Scientist: The target is a phage gp6-like head-tail connector protein: MTVELADLKISLRVDIDTDNDILQSYIDSAVAFLKNAIGADDANNTFYSRSDVSPLFDTATLALAGAYYSNRSALTNISAVPVPLVSDNIIDQLRMIWEDWQLSLETTTGDNDGD

The starting binder is a nanobody, numbered sequentially along its chain: QVQLQESGGGLVQPGGSLRLSCAASGLSISNANMSWYRQAPGKERELVATTLGGGGIPQYADSVKGRFTISRDNAKNTVSLQMNSLKPEDTAVYYCNLYTYRSGSLEDYWGQGTQVTVSS

Co-folded model of the target and the binder:
């Protein structure tokens, strides 16, 4: 399940449509950042569709996109939008699961022992 | 061996314009958050503008909104800052920043900076 615009709006308690394009843009940016940090999927979208992956990925996506939105109109003197701690912790967890998934592909396909 | 190299700084009259450029090597900027910071004498470094990876809408400090425009060119691996209606208070060293997840951790990369001086 991918984070939808409606999910982010509920999370942020935004009930108007004025910022829909901005909110979608921040979802897209959050997804791109997180997938770069965790790992690439296959052509069938197998990894990010897993029931043990998608809820965590969606939580991290909501947190990061929400941080982008909350800071969209004013930056602090200290930093750009930092990655929320919940998103950072989820990245570490999902990277471990992604590595295990890669290993299981070698075992399942027989790549592990060569041909 | 990620390197960022800023260019385009210089001396300009109030009301003038400059375009800063930042060329990245050793890493693609396509999924990275790219920012410009500045540091004036005797002040802390402050964030000026950010362009998010994945097509996110740019973010600006209040002090530069409507005057500065950040843009990225992923094909050339560069980020630019168009600076219009420059004021003496924009005088600073401007730094390019690349923020991304790499090699198991969140990484910041910084350029050496380019001086912008706005003086009558």
């Amino acid at each position: 399940m991918t984070v939808e615009l409606a999910d982010l709006k509920i999370s942020l308690r935004v009930d108007i449509d004025t910022d829909n394009d901005i909110l979608q843009s921040y979802i897209d940016s959050a997804v791109a950042f997180l997938k770069n940090a965790i790992g690439a999927d296959d052509a069938n979208n197998t990894f990010y569709s897993r029931s043990d992956v998608s809820p965590l990925f969606d939580t991290a996506t909501l947190a990061l996109a929400g941080a982008y939105y909350s800071n969209r109109s004013a930056l602090t003197n200290i930093s750009a939008v930092p990655v929320p701690l919940v998103s950072d912790n989820i990245i570490d967890q999902l990277r471990m699961i992604w590595e295990d998934w890669q290993l299981s592909l070698e075992t399942t396909t027989g790549d592990n022992d060569g041909d | 061996q990620v390197q960022l190299q800023e260019s385009g700084g210089g001396l300009v009259q109030p009301g003038g314009s400059l375009r800063l450029s930042c060329a990245a090597s050793g890493l693609s900027i396509s999924n990275a958050n790219m920012s410009w910071y500045r540091q004036a004498p005797g002040k802390e470094r402050e964030l000026v503008a950010t362009t998010l990876g994945g097509g996110g809408i740019p973010q600006y400090a209040d002090s530069v909104k409507g005057r500065f425009t950040i843009s990225r060119d992923n094909a050339k691996n560069t980020v630019s800052l168009q600076m219009n209606s420059l004021k003496p208070e924009d005088t600073a060293v401007y730094y390019c920043n690349l923020y991304t997840y790499r090699s198991g951790s969140l990484e910041d990369y910084w350029g050496q900076g380019t001086q912008v001086t706005v003086s009558s």

What is the site like?

Colleague: The target offers a helical surface including S25, Y26, S29, F33, N36 and Y68, beside a loop carrying L75, V81 and V83. Structures and binding changes here are all computed, not measured.

Scientist: The first trial combines G55Q, G56L and Q59W in CDR2. Does it gain affinity?

Colleague: No, predicted affinity falls sharply. Originally, G55 has no lasting contact, G56 grazes target S25 and S29, and Q59 grazes target Y26, R72 and L75. The variant cannot be placed reliably. Added bulk or lost glycine flexibility might be responsible.

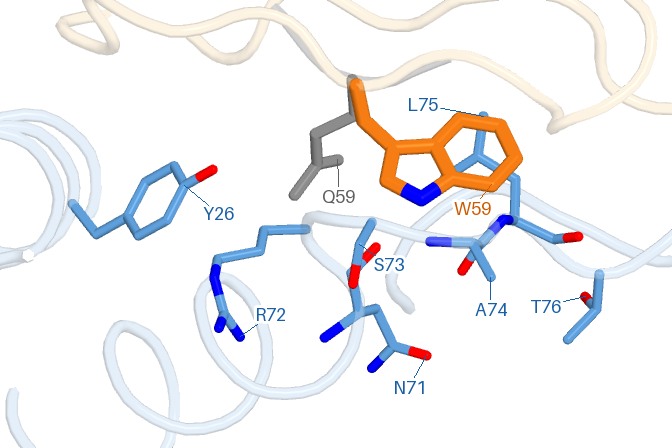
Q59W overlaid on the earlier pose, old side chain gray and new orange, with target Y26 and N71 through T76 in blue. Each close-up shows one of several predicted models, with close polar atoms joined by dashes; the discussion ignores those that don't recur across predictions.

Scientist: Is G53P, also in CDR2, an upgrade?

Colleague: Yes, a large predicted upgrade, and it enters the parent sequence, the best design so far. Proline keeps the backbone hydrogen bond to target S29 and adds packing against target A32 and F33. Its compact ring probably fills a hydrophobic space and stiffens the loop, outweighing hydrogen bonds lost to target Y68 and D92.

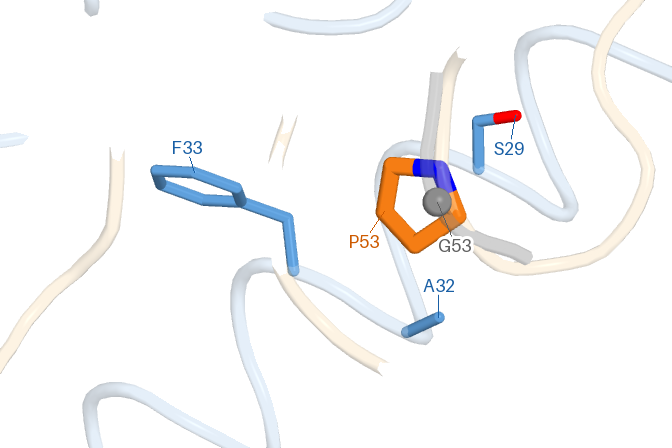
G53P with target S29, A32 and F33.

Scientist: Rate I57E in CDR2: helps, hurts, or neutral?

Colleague: Neutral in the prediction, so isoleucine stays. Glutamate still touches target I22, shifts its other packing from S25 to Y26, and keeps the hydrogen bonds to both. Those use the binder's backbone, which may explain the tolerance.

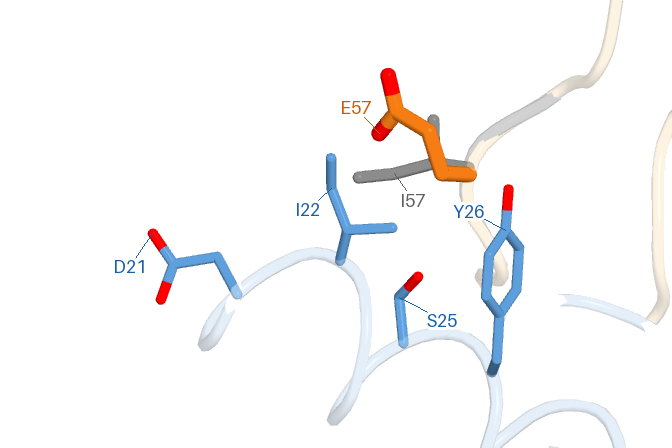
I57E with target D21, I22, S25 and Y26.

Scientist: Is G55T a gain-of-affinity substitution?

Colleague: No, it reduces predicted affinity. Where glycine only brushes the helix, threonine lies against target S25, D28 and S29 and hydrogen-bonds to S29. But binder N33 loses target F33, P53 loses target A32, and G56 loses its backbone bond to target S29. Those losses seem to cost more.

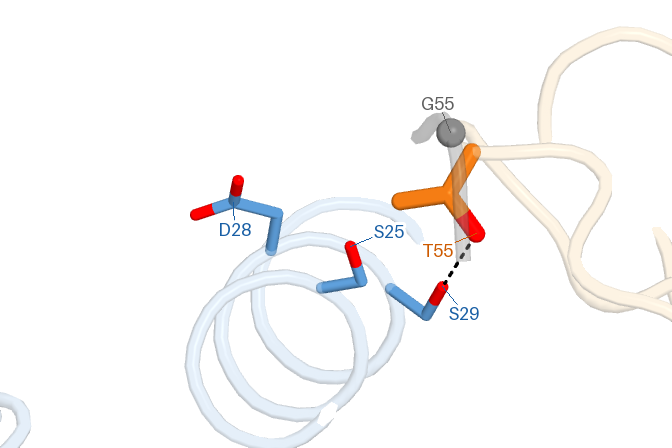
G55T with target S25, D28 and S29.

Scientist: Is G55T together with N33Y, in CDR1, an upgrade?

Colleague: Yes, a predicted upgrade, and both join the parent sequence. Asparagine touches only target F33, whereas tyrosine also reaches Y68, V81 and V83 and hydrogen-bonds to Y68. Since G55T alone hurts, the gain likely comes from tyrosine, whose ring bridges the target's aromatics and loop valines.

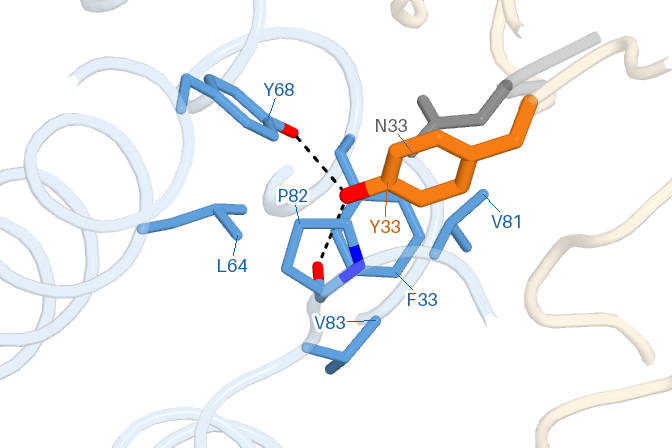
N33Y with target F33, L64, Y68 and V81 through V83.

Scientist: How do you rate L52I and P53R in CDR2, with L106N in CDR3?

Colleague: They are predicted to hurt badly. In the parent sequence, L52 rests against target Y26, S29 and Y68, while P53 and L106 meet target F33. No dependable pose emerges afterward. Polar replacements may suit that phenylalanine poorly, but the effects cannot be separated.

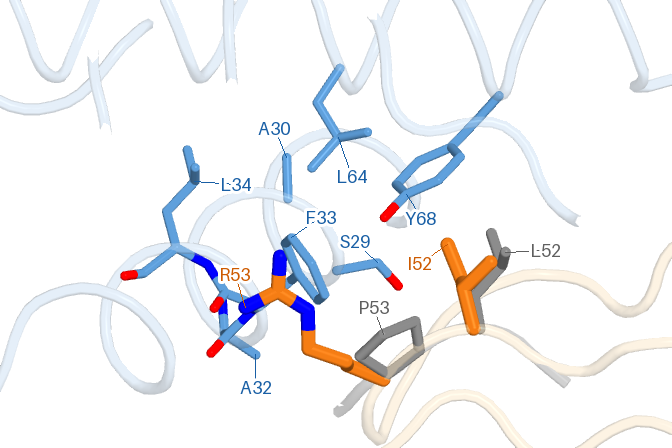
P53R and L52I overlaid on the earlier pose, with target S29, A32, F33 and Y68.

Scientist: Does L52I alone gain affinity?

Colleague: No, modelled affinity drops. Isoleucine touches the same target residues, but binder T55 loses target D28, and Y101 loses its backbone bond to target N36. Branching nearer the backbone may shift how the nanobody sits.

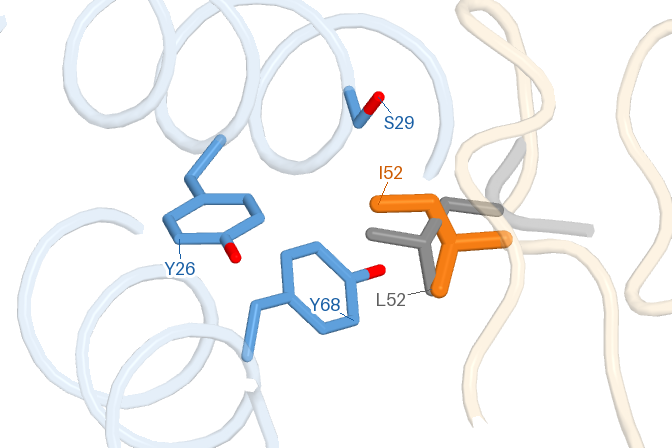
L52I with target Y26, S29 and Y68.

Scientist: Is Y33D an upgrade?

Colleague: No, a large predicted downgrade. Aspartate keeps target F33 and Y68, hydrogen bond included, but no longer reaches V81 or V83. Placing a short, charged side chain in this hydrophobic patch is probably costly.

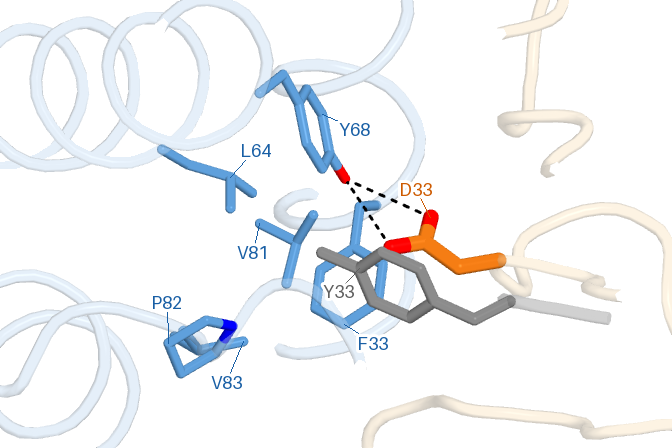
Y33D with target F33, Y68, V81 and V83.

Scientist: Rate Y99W in CDR3: helps, hurts, or neutral?

Colleague: It hurts predicted binding. Either ring contacts target V81. Although binder T50 gains target L75, binder L47, D62 and L106 lose target I78, A74 and F33, respectively. The larger ring perhaps displaces other parts of the interface.

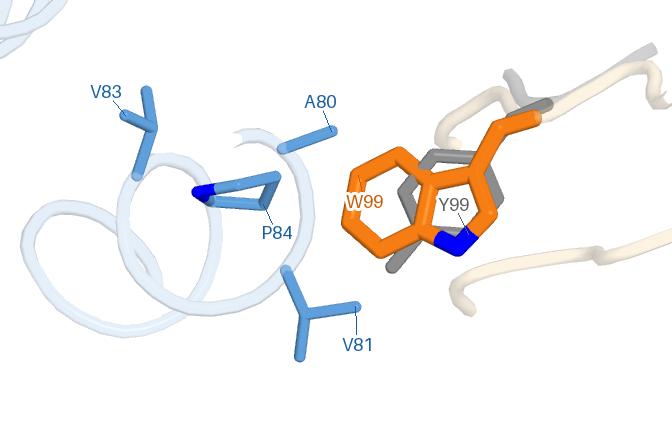
Y99W with target A80, V81, V83 and P84.

Scientist: Is P53Y a gain-of-affinity substitution?

Colleague: No, computed affinity drops steeply. Tyrosine keeps proline's contacts and adds target A32 and N36, hydrogen-bonding to the latter. However, binder N31 and T100 lose their own contacts with N36, suggesting that the bulky ring crowds them out.

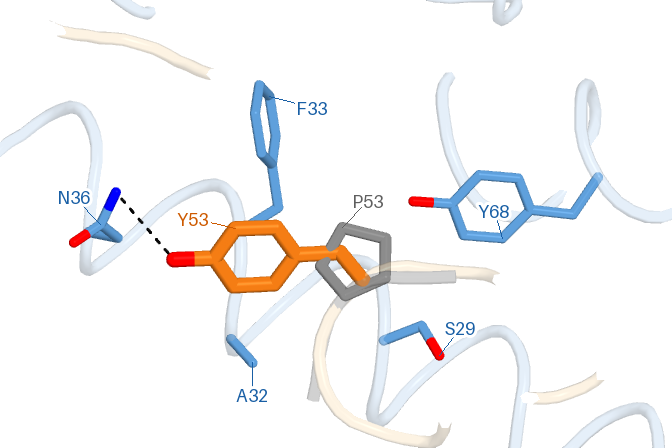
P53Y with target S29, A32, F33 and N36.

Scientist: Is Q59D with L106M an upgrade?

Colleague: No, a modelled downgrade. Glutamine hydrogen-bonds to the backbone of target Y68 and lies against N71 and L75, whereas aspartate only skims R72 and L75. Binder Y60 also loses its backbone bond with target L75. Methionine keeps target F33, so the shorter aspartate is the likelier cause, though it is not tested alone.

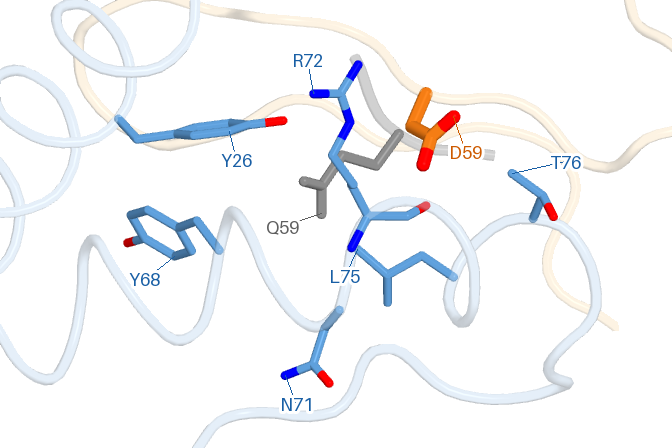
Q59D with target Y68, N71, R72 and L75.

Scientist: How do you rate Y33K?

Colleague: It hurts predicted binding greatly. Lysine gives up tyrosine's packing and hydrogen bond, merely grazing target A80 and V81. Binder L47, Q59 and Y60 lose contacts too. A flexible, charged chain seems a poor replacement for the ring.

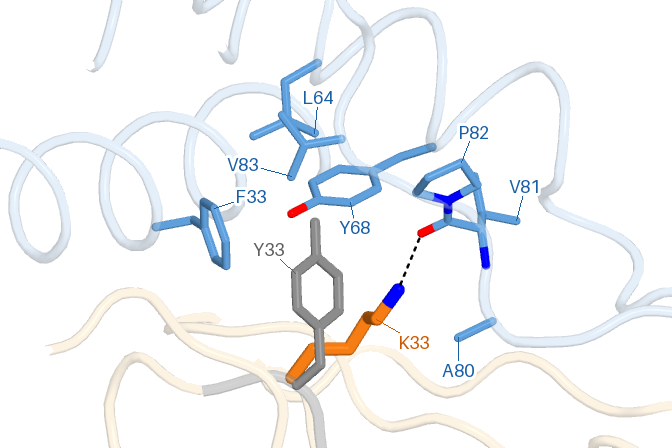
Y33K with target F33, Y68 and A80 through V83.

Scientist: Does L52V gain affinity?

Colleague: No, predicted affinity is much lower. There is no trustworthy pose to inspect, but valine branches early like isoleucine and is smaller, so it may fit even less well between target Y26, S29 and Y68.

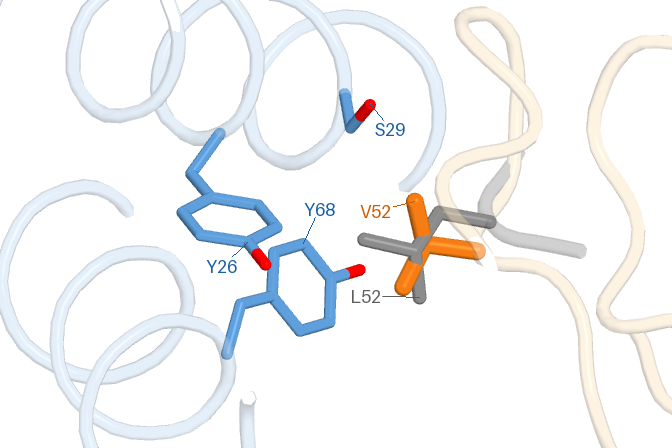
L52V with target Y26, S29 and Y68.

Scientist: Is T55V, with Y101N and L106I in CDR3, an upgrade?

Colleague: No, more of a predicted sidegrade, so the parent sequence stands. V55 and I106 lose their predecessors' stable contacts. N101 gives up target I91 but retains F33, A37 and the bond to N36. New hydrogen bonds, from binder N101 to target A37 and from binder N31 and S103 to target N36, may compensate.

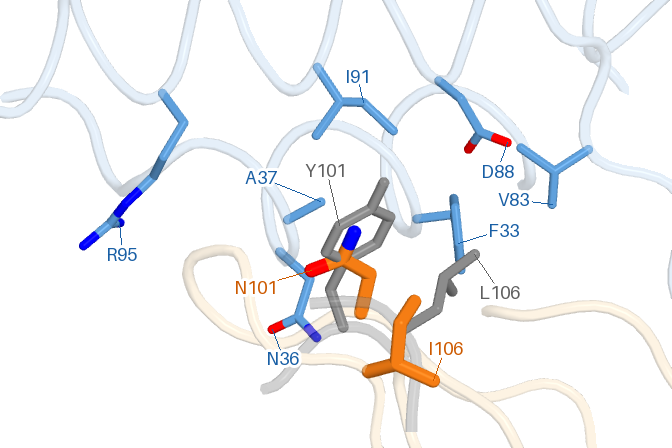
Y101N and L106I with target F33, N36, A37 and I91.

Scientist: Rate P53H with Q59R: helps, hurts, or neutral?

Colleague: Hurts severely, by prediction. Proline's contacts with target S29 and F33, and glutamine's with target Y68, N71 and L75, give way to an uncertain pose. Both replacements are larger, so either could crowd the interface.

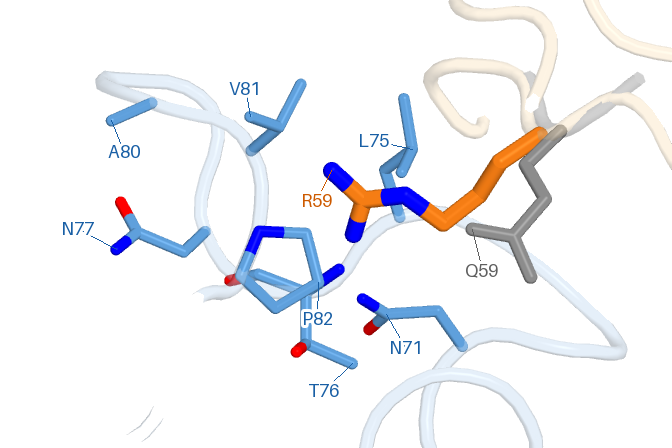
Q59R overlaid on the earlier pose, with target N71, L75 through N77 and A80 through P82.

Scientist: Is S30I in CDR1 a gain-of-affinity substitution?

Colleague: Yes, predicted affinity improves, and it joins the parent sequence. Neither serine nor isoleucine touches the target consistently, so the contacts do not explain the gain.

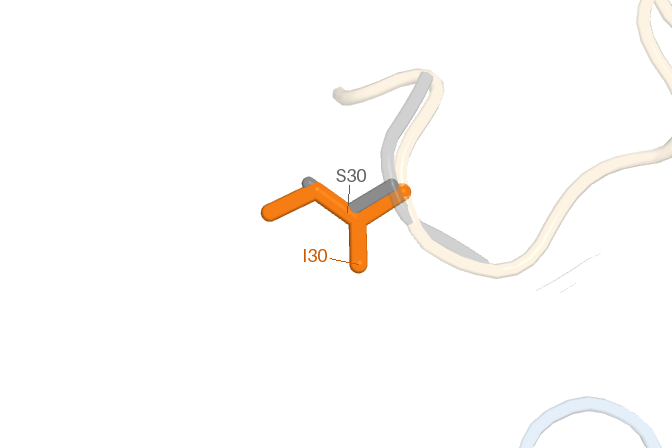
S30I, with no target residue close enough to draw.

Scientist: Is I57E, with L106V and E107V in CDR3, an upgrade?

Colleague: Yes, a computed upgrade, and all three carry forward. E57 keeps target I22 and trades packing against S25 for a hydrogen bond. V106 leaves target F33, and position 107 has no lasting contact either way. Meanwhile, binder Y33 gains target P82 and binder Y99 gains target F33. I57E alone is neutral in an earlier background, so CDR3 may be settling differently, but no single substitution can take the credit.

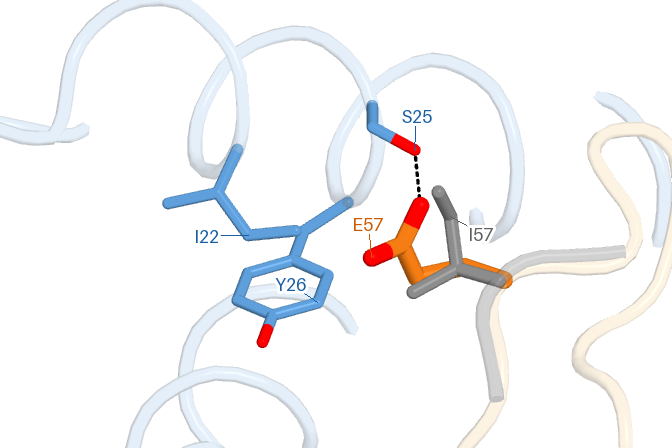
I57E with target I22, S25 and Y26.

Scientist: How do you rate N31D and Y33R in CDR1, with G104R in CDR3?

Colleague: They hurt modelled binding heavily. D31 still meets target N36, but R33 exchanges tyrosine's broad contacts for target A80 and a bond to the V81 backbone. Where G104 only brushes target A37 and R95, arginine presses against the like-charged R95. Both lost aromatic packing and repulsion plausibly contribute.

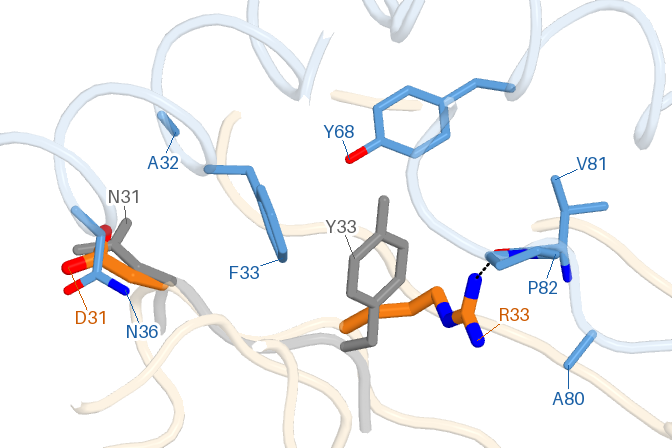
Y33R and N31D with target F33, N36, Y68, A80 and V81.

Scientist: Which design is best overall?

Colleague: The one carrying S30I, N33Y, G53P, G55T, I57E, L106V and E107V. It has a confidently modelled interface and is predicted to bind far better than the start: QVQLQESGGGLVQPGGSLRLSCAASGLSIINAYMSWYRQAPGKERELVATTLPGTGEPQYADSVKGRFTISRDNAKNTVSLQMNSLKPEDTAVYYCNLYTYRSGSVVDYWGQGTQVTVSS

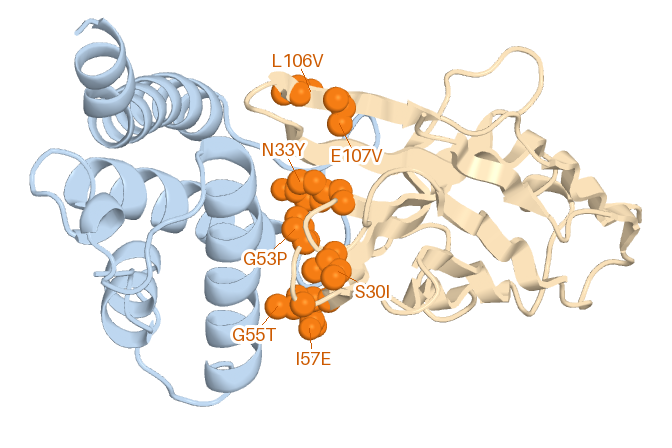
The final complex, target pale blue and binder pale orange, with side chains that differ from the start as orange spheres.

Scientist: So what does this target want from a binder?

Colleague: The predictions favor closely fitted packing around target F33 and Y68. On the binder, that means tyrosine at 33 to span helices and loop, compact proline at 53, and leucine at 52. Binder Q59 and framework residues L47 and Y60 hold the target's L75 loop, Y99 meets target F33 and V81, and N31, T100 and Y101 engage target N36. Binder positions 57, 101 and 106 appear more tolerant, while the value of threonine at 55 remains unclear.

They disfavor either charge at binder position 33, bulky residues at 53, early branching at 52 and tryptophan at 99. Less certainly, they argue against replacing Q59 or putting a positive charge beside target R95. Above all, they favor adding contacts without dislodging the neighboring ones that carry the interface.